# A minibinder against a thioredoxin-dependent peroxiredoxin

The target is a thioredoxin-dependent peroxiredoxin from Pseudomonadota.

Target sequence: MTKSIALPAGKVALDDGTYTDVSVRQGRWLVLYAYPKDSTPGCTQEANDFRDVHDKFLALDTDVFGLSRDSVASHARFRSKQALPFPLISDPEEVLCQHLDLIQEKVLYGKRYLGLVRSTFLFDPTGICRAVWSPVKVKGHAQHVLEKLQQLRHSNA

Starting binder: DKEKELKKLQKALIKKFEKLVRQEDPKISKKKVKKLKKKLEKEFKKQKPKNVDDYKEIFTDFYMYFLIELEKQ

In silico complex, binder last:
Amino acid sequence: MTKSIALPAGKVALDDGTYTDVSVRQGRWLVLYAYPKDSTPGCTQEANDFRDVHDKFLALDTDVFGLSRDSVASHARFRSKQALPFPLISDPEEVLCQHLDLIQEKVLYGKRYLGLVRSTFLFDPTGICRAVWSPVKVKGHAQHVLEKLQQLRHSNA
Amino acid sequence: DKEKELKKLQKALIKKFEKLVRQEDPKISKKKVKKLKKKLEKEFKKQKPKNVDDYKEIFTDFYMYFLIELEKQ
Repeated sequence: MTKSIALPAGKVALDDGTYTDVSVRQGRWLVLYAYPKDSTPGCTQEANDFRDVHDKFLALDTDVFGLSRDSVASHARFRSKQALPFPLISDPEEVLCQHLDLIQEKVLYGKRYLGLVRSTFLFDPTGICRAVWSPVKVKGHAQHVLEKLQQLRHSNA
Repeated sequence: DKEKELKKLQKALIKKFEKLVRQEDPKISKKKVKKLKKKLEKEFKKQKPKNVDDYKEIFTDFYMYFLIELEKQ
């Protein structure tokens, strides 16, 4: 069963330096995928996979937003280098990440660090979470999200 | 074969790791980069990744470890 998770109201910073309120859906679905760090190989593959099917999400009245704790400047470079057609949310203070419960303590070489769990949330036009993938394995993931969206729209049209 | 492809991947990931580390800390010594690369190689050996996703996840976790340690300096 999907948790009762709602998108928080409030503005978030995007890769282009502008702000948006992701809770304002205007009749559209939202895929919000969270990843650990710009420019690393796994996060690059995931972004490219979403890029490769982005037109299909748009055809289903669905926005795609990426989310990480990277800066606006880092996101701008990453989005440009990978030619991503969707915005990236900069959350360095973990406001959205904490709301979505994405941060876990990990231990490596006897030292703690706080890592972002690779996750994806599918929100309907009312801002209600209809599906969650956490943790995400990147291979095949963007297509699985698309198929789930198609299923939900067909079942609940 | 699959073992040869994964060995190629590991080599490519070690090279990518050094590139990202030098971008983040341009003044890092060659000795420290070599030590970090050796540690990452040990993580690949220890965790015995089975596929591309496993290798890339190990890479990401270790790169985040490096960033956290760098911030403490």

All structures and binding effects described here are computed predictions, and none has been measured.

## Around the target's T40 and Y109

Trial 1 makes the binder mutation L20V, a large predicted loss. In the parent, the best design so far, L20 reaches from helix 1 to rest against target T40. With valine, the binder has no reliable placement on the target. The shorter, β-branched side chain may fall short of T40 or support the helix less well. The starting design remains the parent.

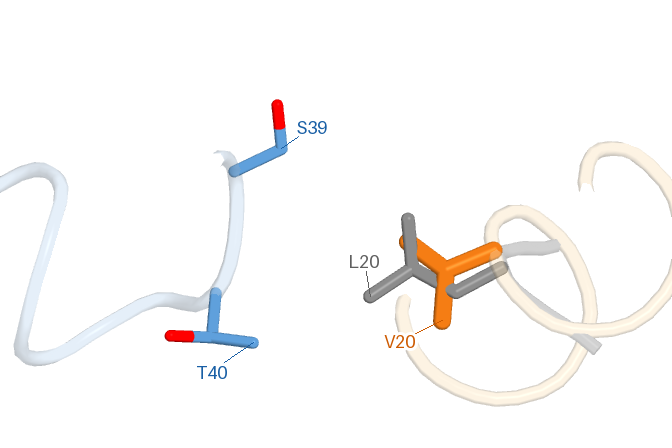
L20V beside target S39 and T40, with the old side chain in gray, the new one in orange and target residues in blue. These views use one predicted model apiece and draw its polar contacts as dashes; the text counts only contacts that most of the models share.

Trial 2 pairs M64W with Y65H and is predicted to be very harmful. In helix 3 of the parent, M64 lies against target K37, while Y65 covers target L108 and Y109. The variant yields no trustworthy complex. Tryptophan could crowd the site, and histidine offers a smaller, more polar surface, but their effects cannot be separated. Both are dropped.

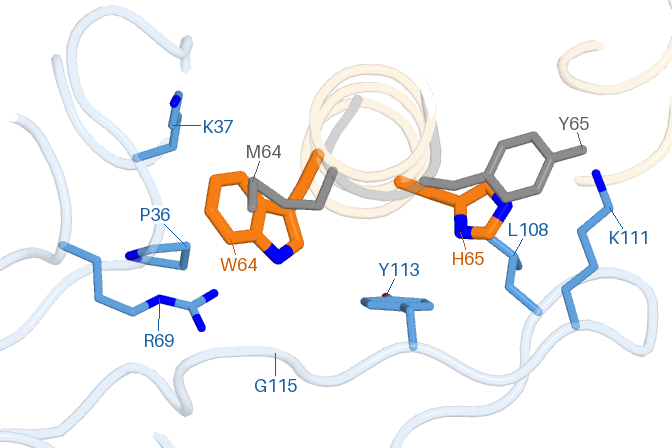
M64W and Y65H with nearby target residues, including K37, L108, K111 and Y113.

In trial 3, K39Q and E69A together give a predicted loss. Binder position 39, in helix 2, goes from grazing target Y109 to forming a backbone hydrogen bond with it. In helix 3, alanine gives up the packing and salt bridge that E69 makes with target K111. The lost contact may outweigh the new one, though neither mutation is isolated here. The parent stays.

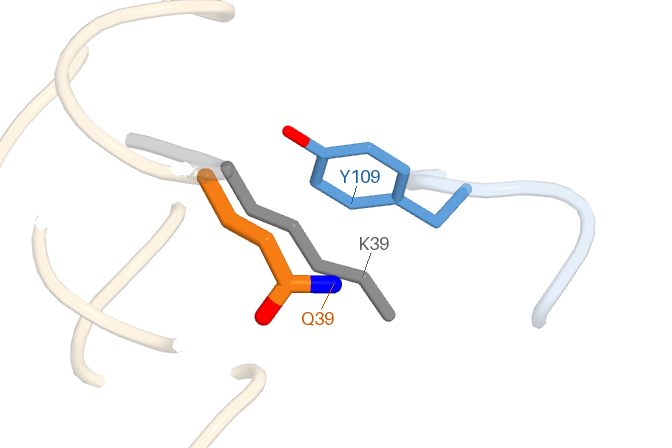
K39Q beside target Y109.

Trial 4, K42S with L67I, is predicted to be harmless, with no clear benefit. Binder position 42 in helix 2 has no lasting target contact as either residue. In helix 3, isoleucine meets target K37 as leucine does, suggesting that either can cover the lysine's hydrocarbon stem. Binder D61 adds a backbone hydrogen bond to target Y113, but the pair is not adopted.

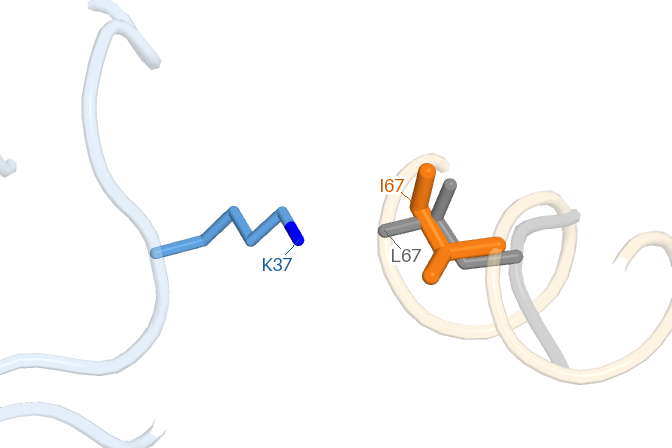
L67I beside target K37.

F59Y, in trial 5, brings a large predicted loss. The parent's F59 projects from helix 3 onto target T40 and P41, and with tyrosine the binding pose becomes uncertain. The only addition is a hydroxyl, so the site may lack either room for it or a hydrogen-bond partner. Phenylalanine is retained.

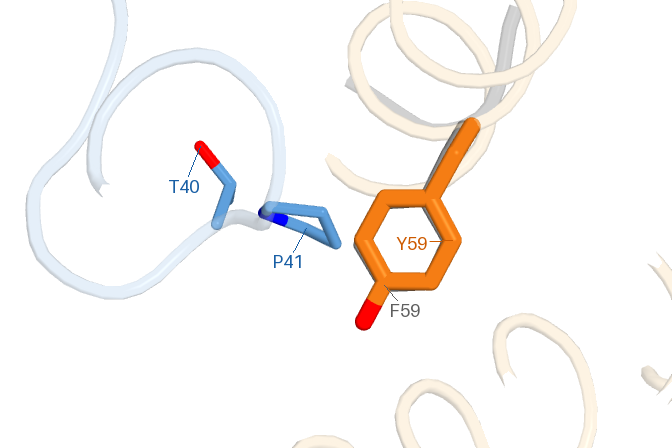
F59Y beside target T40 and P41.

Trial 6 combines F59Y with Y65R, and the pair is predicted to be very harmful. No dependable pose replaces the parent's contacts from F59 to target T40 and P41 and from Y65 to target L108 and Y109. Since F59Y does this alone, the trial shows only that arginine fails to rescue it. Neither mutation is kept.

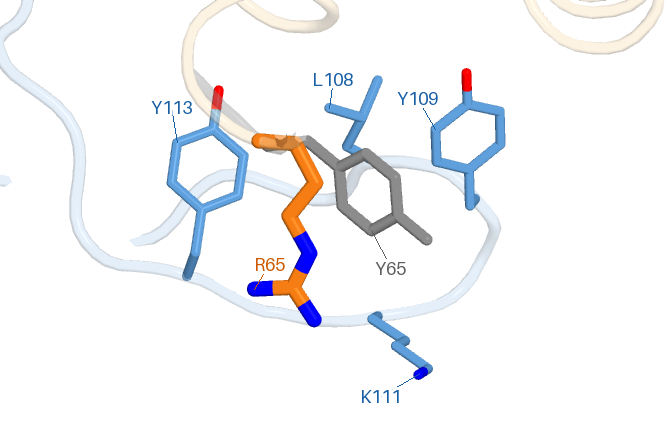
Y65R among target L108, Y109, K111 and Y113.

## The target's P41 and its V138 loop

Trial 7 introduces L13I and D53E, for a large predicted loss. Isoleucine in helix 1 still touches target P41. Near the start of helix 3, glutamate preserves the aspartate's hydrogen bonds to the backbone of target V138 and K139, and adds packing against target K137 and V138. These contacts do not explain the result, and the parent is unchanged.

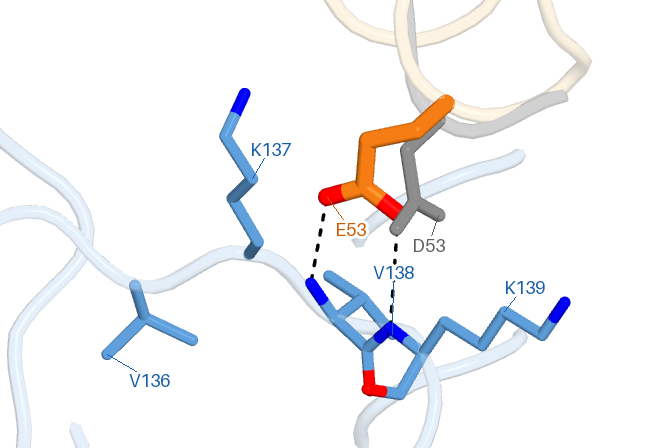
D53E beside target V136, K137, V138 and K139.

Trial 8 tests K16I, which is predicted to be helpful. The helix 1 lysine only brushes target S39 and P41, whereas isoleucine settles against P41. A compact hydrophobic group probably suits the proline ring better than a flexible, charged one. Binder E57 also gains a salt bridge with target R118. This variant becomes the parent.

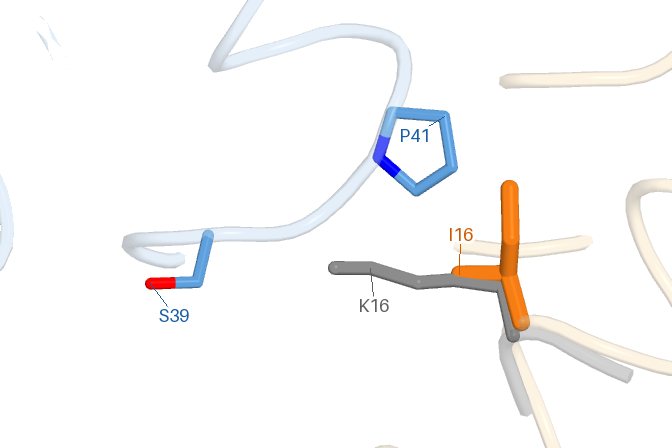
K16I beside target S39 and P41.

In trial 9, T60D is predicted to be harmful. Threonine, in the middle of helix 3, sits against target P36. Aspartate instead packs against and hydrogen-bonds to target T40, bonds to the backbone of target G42 and C43, and forms a salt bridge with target R118. The surroundings shift too: binder K56, E57 and D61 gain contacts, while I16 leaves target P41, K39 loses a backbone bond to target Y109 and D53 stops packing on target K137. The new polar contacts may not repay the lost packing and the cost of taking a carboxylate out of water. T60 stays.

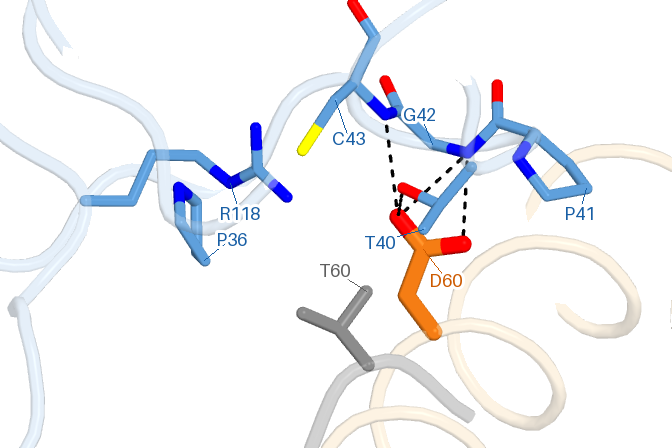
T60D among target P36, T40, P41, G42, C43 and R118.

A large predicted loss follows F59K in trial 10. Lysine replaces the ring that covers target T40 and P41 with a charged chain, and no convincing complex forms. Like the tyrosine result, this suggests that the site needs a wholly nonpolar side chain. The mutation is discarded.

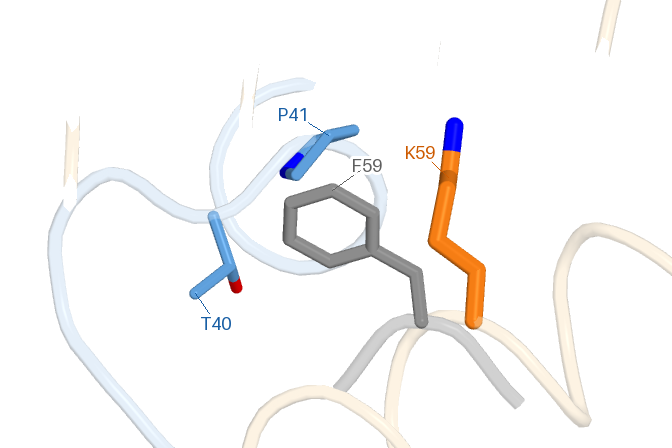
F59K beside target T40 and P41.

Trial 11, L13E with D53G, is predicted to be very harmful. Binder position 13 still meets target P41, but now brings a charge to that nonpolar ring. Glycine loses the aspartate's packing on target K137 and V138 and its bonds to the backbone of V138 and K139, and may also loosen helix 3. Either mutation could be responsible, and neither is carried forward.

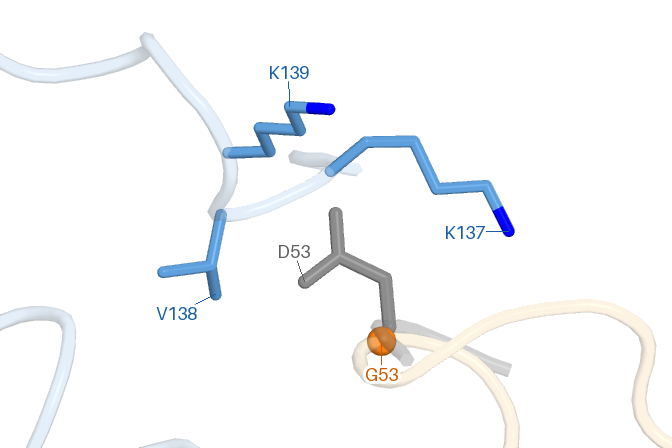
D53G beside target K137, V138 and K139.

## Contacts near the target's L108 and K111

Trial 12 combines K56E and E69D, a predicted loss. Glutamate at binder position 56 in helix 3 keeps the lysine's packing on target P41 and G42. D69 forms a salt bridge with target K111 where the parent's E69 packs against it, and binder Y65 also reaches K111. However, the bridge from binder E57 to target R118 disappears. Reversing the charge next to E57 might disturb that region, but the pair leaves the cause open. The parent stands.

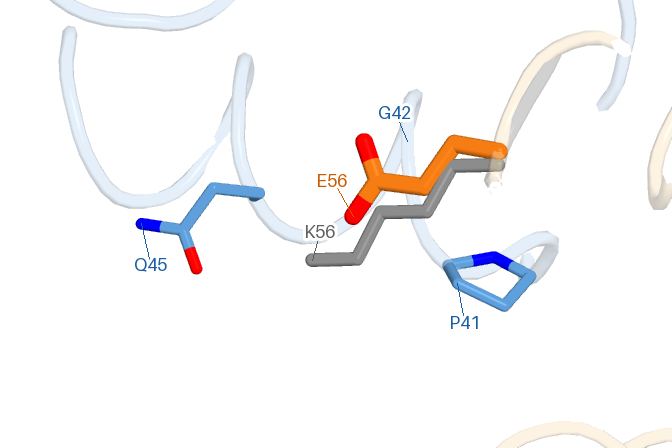
K56E beside target P41, G42 and Q45.

E43M and E69Q, in trial 13, are predicted to be harmless. Methionine in helix 2 keeps the glutamate's packing on target L108 and Y109 without its hydrogen bond to Y109, which suggests that the bond is dispensable. Q69 only skims target K111, and binder D53 stops packing on target K137. With no clear gain, the parent is kept.

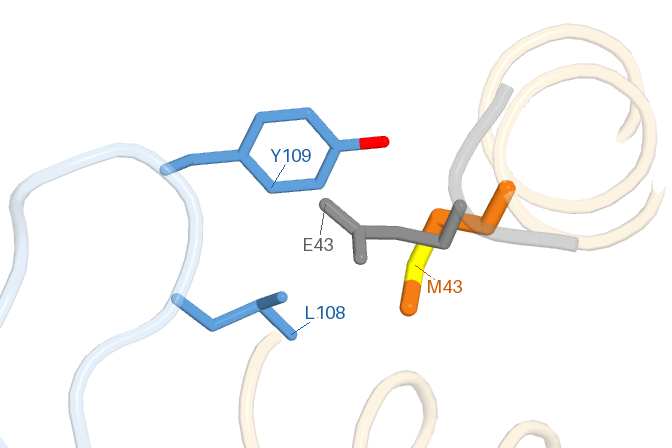
E43M beside target L108 and Y109.

Trial 14 brings a predicted gain from E43L and Y65L. Binder L43 gives up the hydrogen bond to target Y109 but still packs on L108 and Y109. Binder L65 holds the tyrosine's contacts with those residues and extends to target K111. Elsewhere, binder D53 loses its packing on target K137, and binder K72 no longer sits near the like charge of K111. The leucines plausibly make a better hydrophobic cover for this strand and loop, although neither can be credited alone. Both enter the parent.

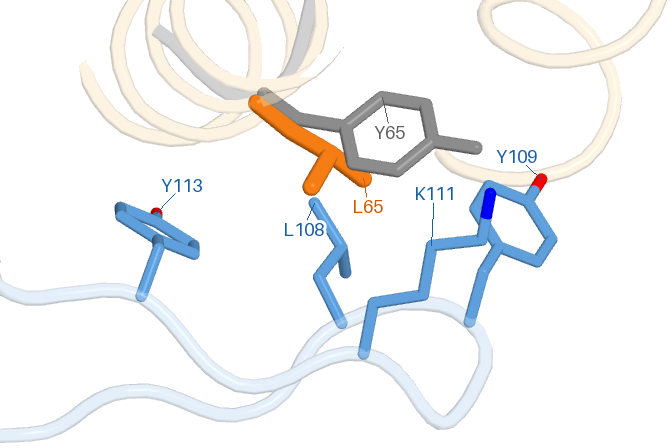
Y65L among target L108, Y109, K111 and Y113.

## Along the binder's helix 3

Trial 15 makes D53P and T60N, which are predicted to be very harmful. The parent's D53 packs on target V138 and K139 and bonds to their backbone, while T60 rests on target P36. The variant has no well-defined binding pose. Proline cannot reproduce the aspartate's side-chain bonds, and asparagine lacks threonine's methyl group, so both are plausible causes. Both are dropped.

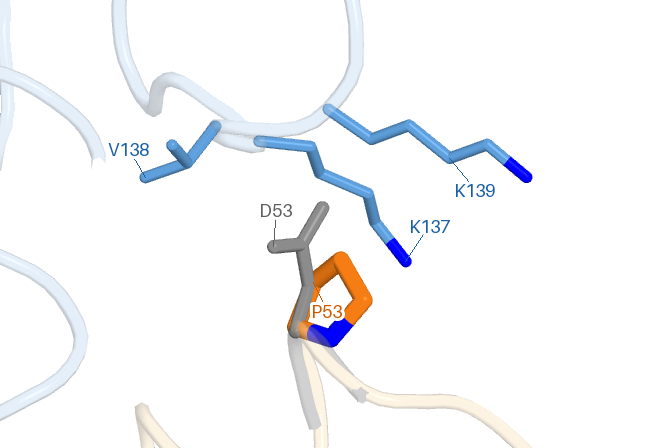
D53P, laid onto the parent's pose, beside target K137, V138 and K139.

On its own in trial 16, E69Q is predicted to be harmless. Glutamine keeps the packing against target K111 but loses the salt bridge this parent makes there. The charge pair therefore seems to contribute little, which also makes it a doubtful explanation for the loss with K39Q and E69A. The parent keeps E69.

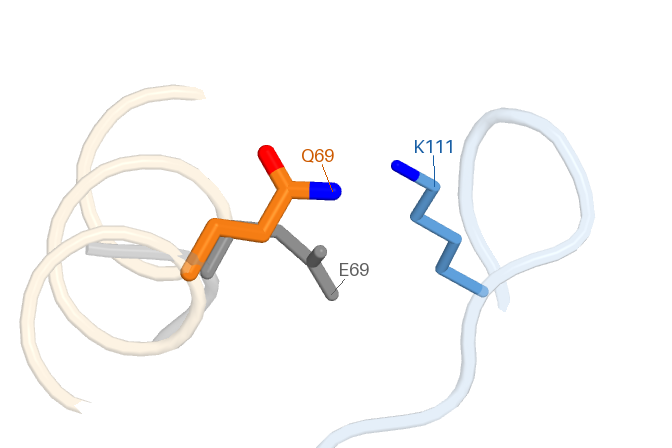
E69Q beside target K111.

In trial 17, N51D with K56Y is predicted to be helpful. N51, in the binder loop before helix 3, has no stable target contact, while aspartate there forms a salt bridge with target K137. Tyrosine keeps the lysine's contacts with target P41 and G42 and also reaches Q45 and V138, spanning a target helix and loop. Binder D53 regains packing on K137, and D61 trades its backbone bond to target Y113 for packing. The bridge from binder E57 to target R118 and the packing of E69 on target K111 are lost. The new charge pair, the broader ring or both may account for the gain, and this variant becomes the parent.

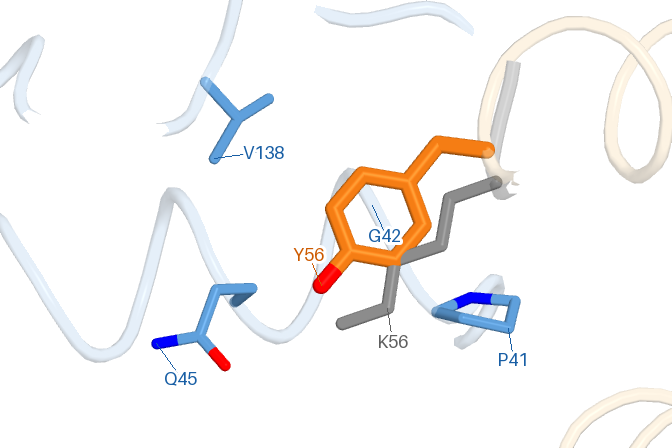
K56Y among target P41, G42, Q45 and V138.

Trial 18, D53Q with F59L, gives a predicted loss. Glutamine bonds to the backbone of target V136 and V138 instead of V138 and K139, and packs on K137 but no longer on V138. Leucine holds target P41 but loses T40. Unlike the tyrosine and lysine variants at binder position 59, this one keeps a defined pose, consistent with a nonpolar site that phenylalanine fills more completely. The loss cannot be divided between the mutations, and neither is kept.

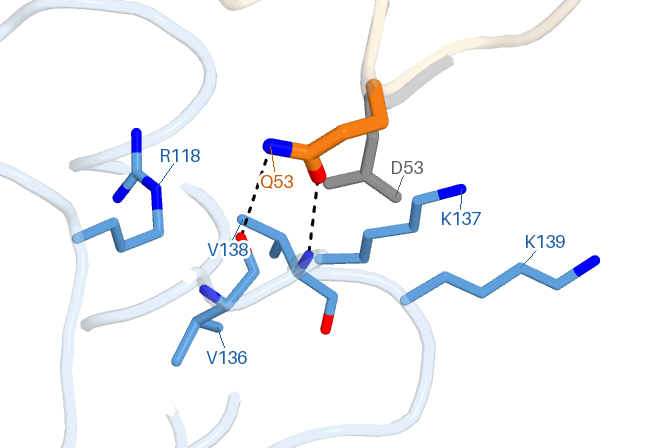
D53Q among target R118, V136, K137, V138 and K139.

## What the target favors

The best design is the one from trial 17, carrying K16I, E43L, N51D, K56Y and Y65L. It has a confidently modelled interface and a large predicted gain over the start.

Final binder: DKEKELKKLQKALIKIFEKLVRQEDPKISKKKVKKLKKKLEKLFKKQKPKDVDDYYEIFTDFYMLFLIELEKQ

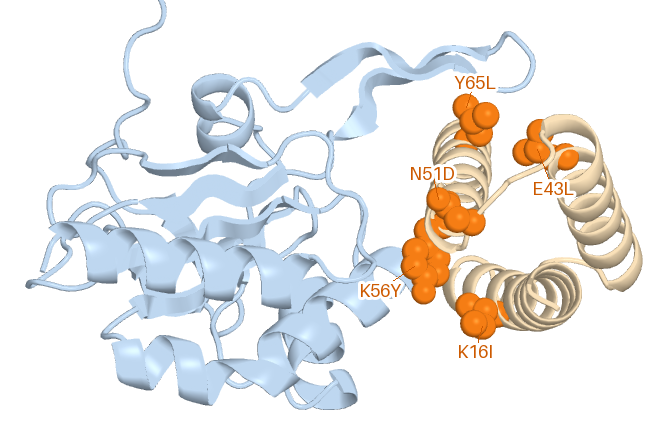
The final complex, with the target in pale blue, the binder in pale orange and side chains that differ from the start as orange spheres.

The predictions favor nonpolar cover for the target's P36–P41 loop and helix edge. Binder L13 and I16 meet P41, L20 meets S39 and T40, F59 spans T40 and P41, and the small, neutral T60 rests on P36. Binder Y63, M64 and L67 lie along target K37, with isoleucine apparently tolerated at 67.

At the target's L108–Y113 stretch, the predictions favor leucines at binder positions 43 and 65, supported by F62 and I68. Neither a hydrogen bond from binder position 43 nor a salt bridge from position 69 appears necessary.

At the target's K137–K139 loop, the favored arrangement is D51 pairing with K137, the short D53 bonding to the backbone, and an aromatic Y56 reaching from V138 across to the target's P41–Q45 helix. Every replacement of D53 accompanies a predicted loss, though always alongside another mutation.

The clearest changes to avoid are valine at binder position 20, a hydroxyl or charge at 59, and aspartate at 60, where extra polar contacts still come with weaker predicted binding.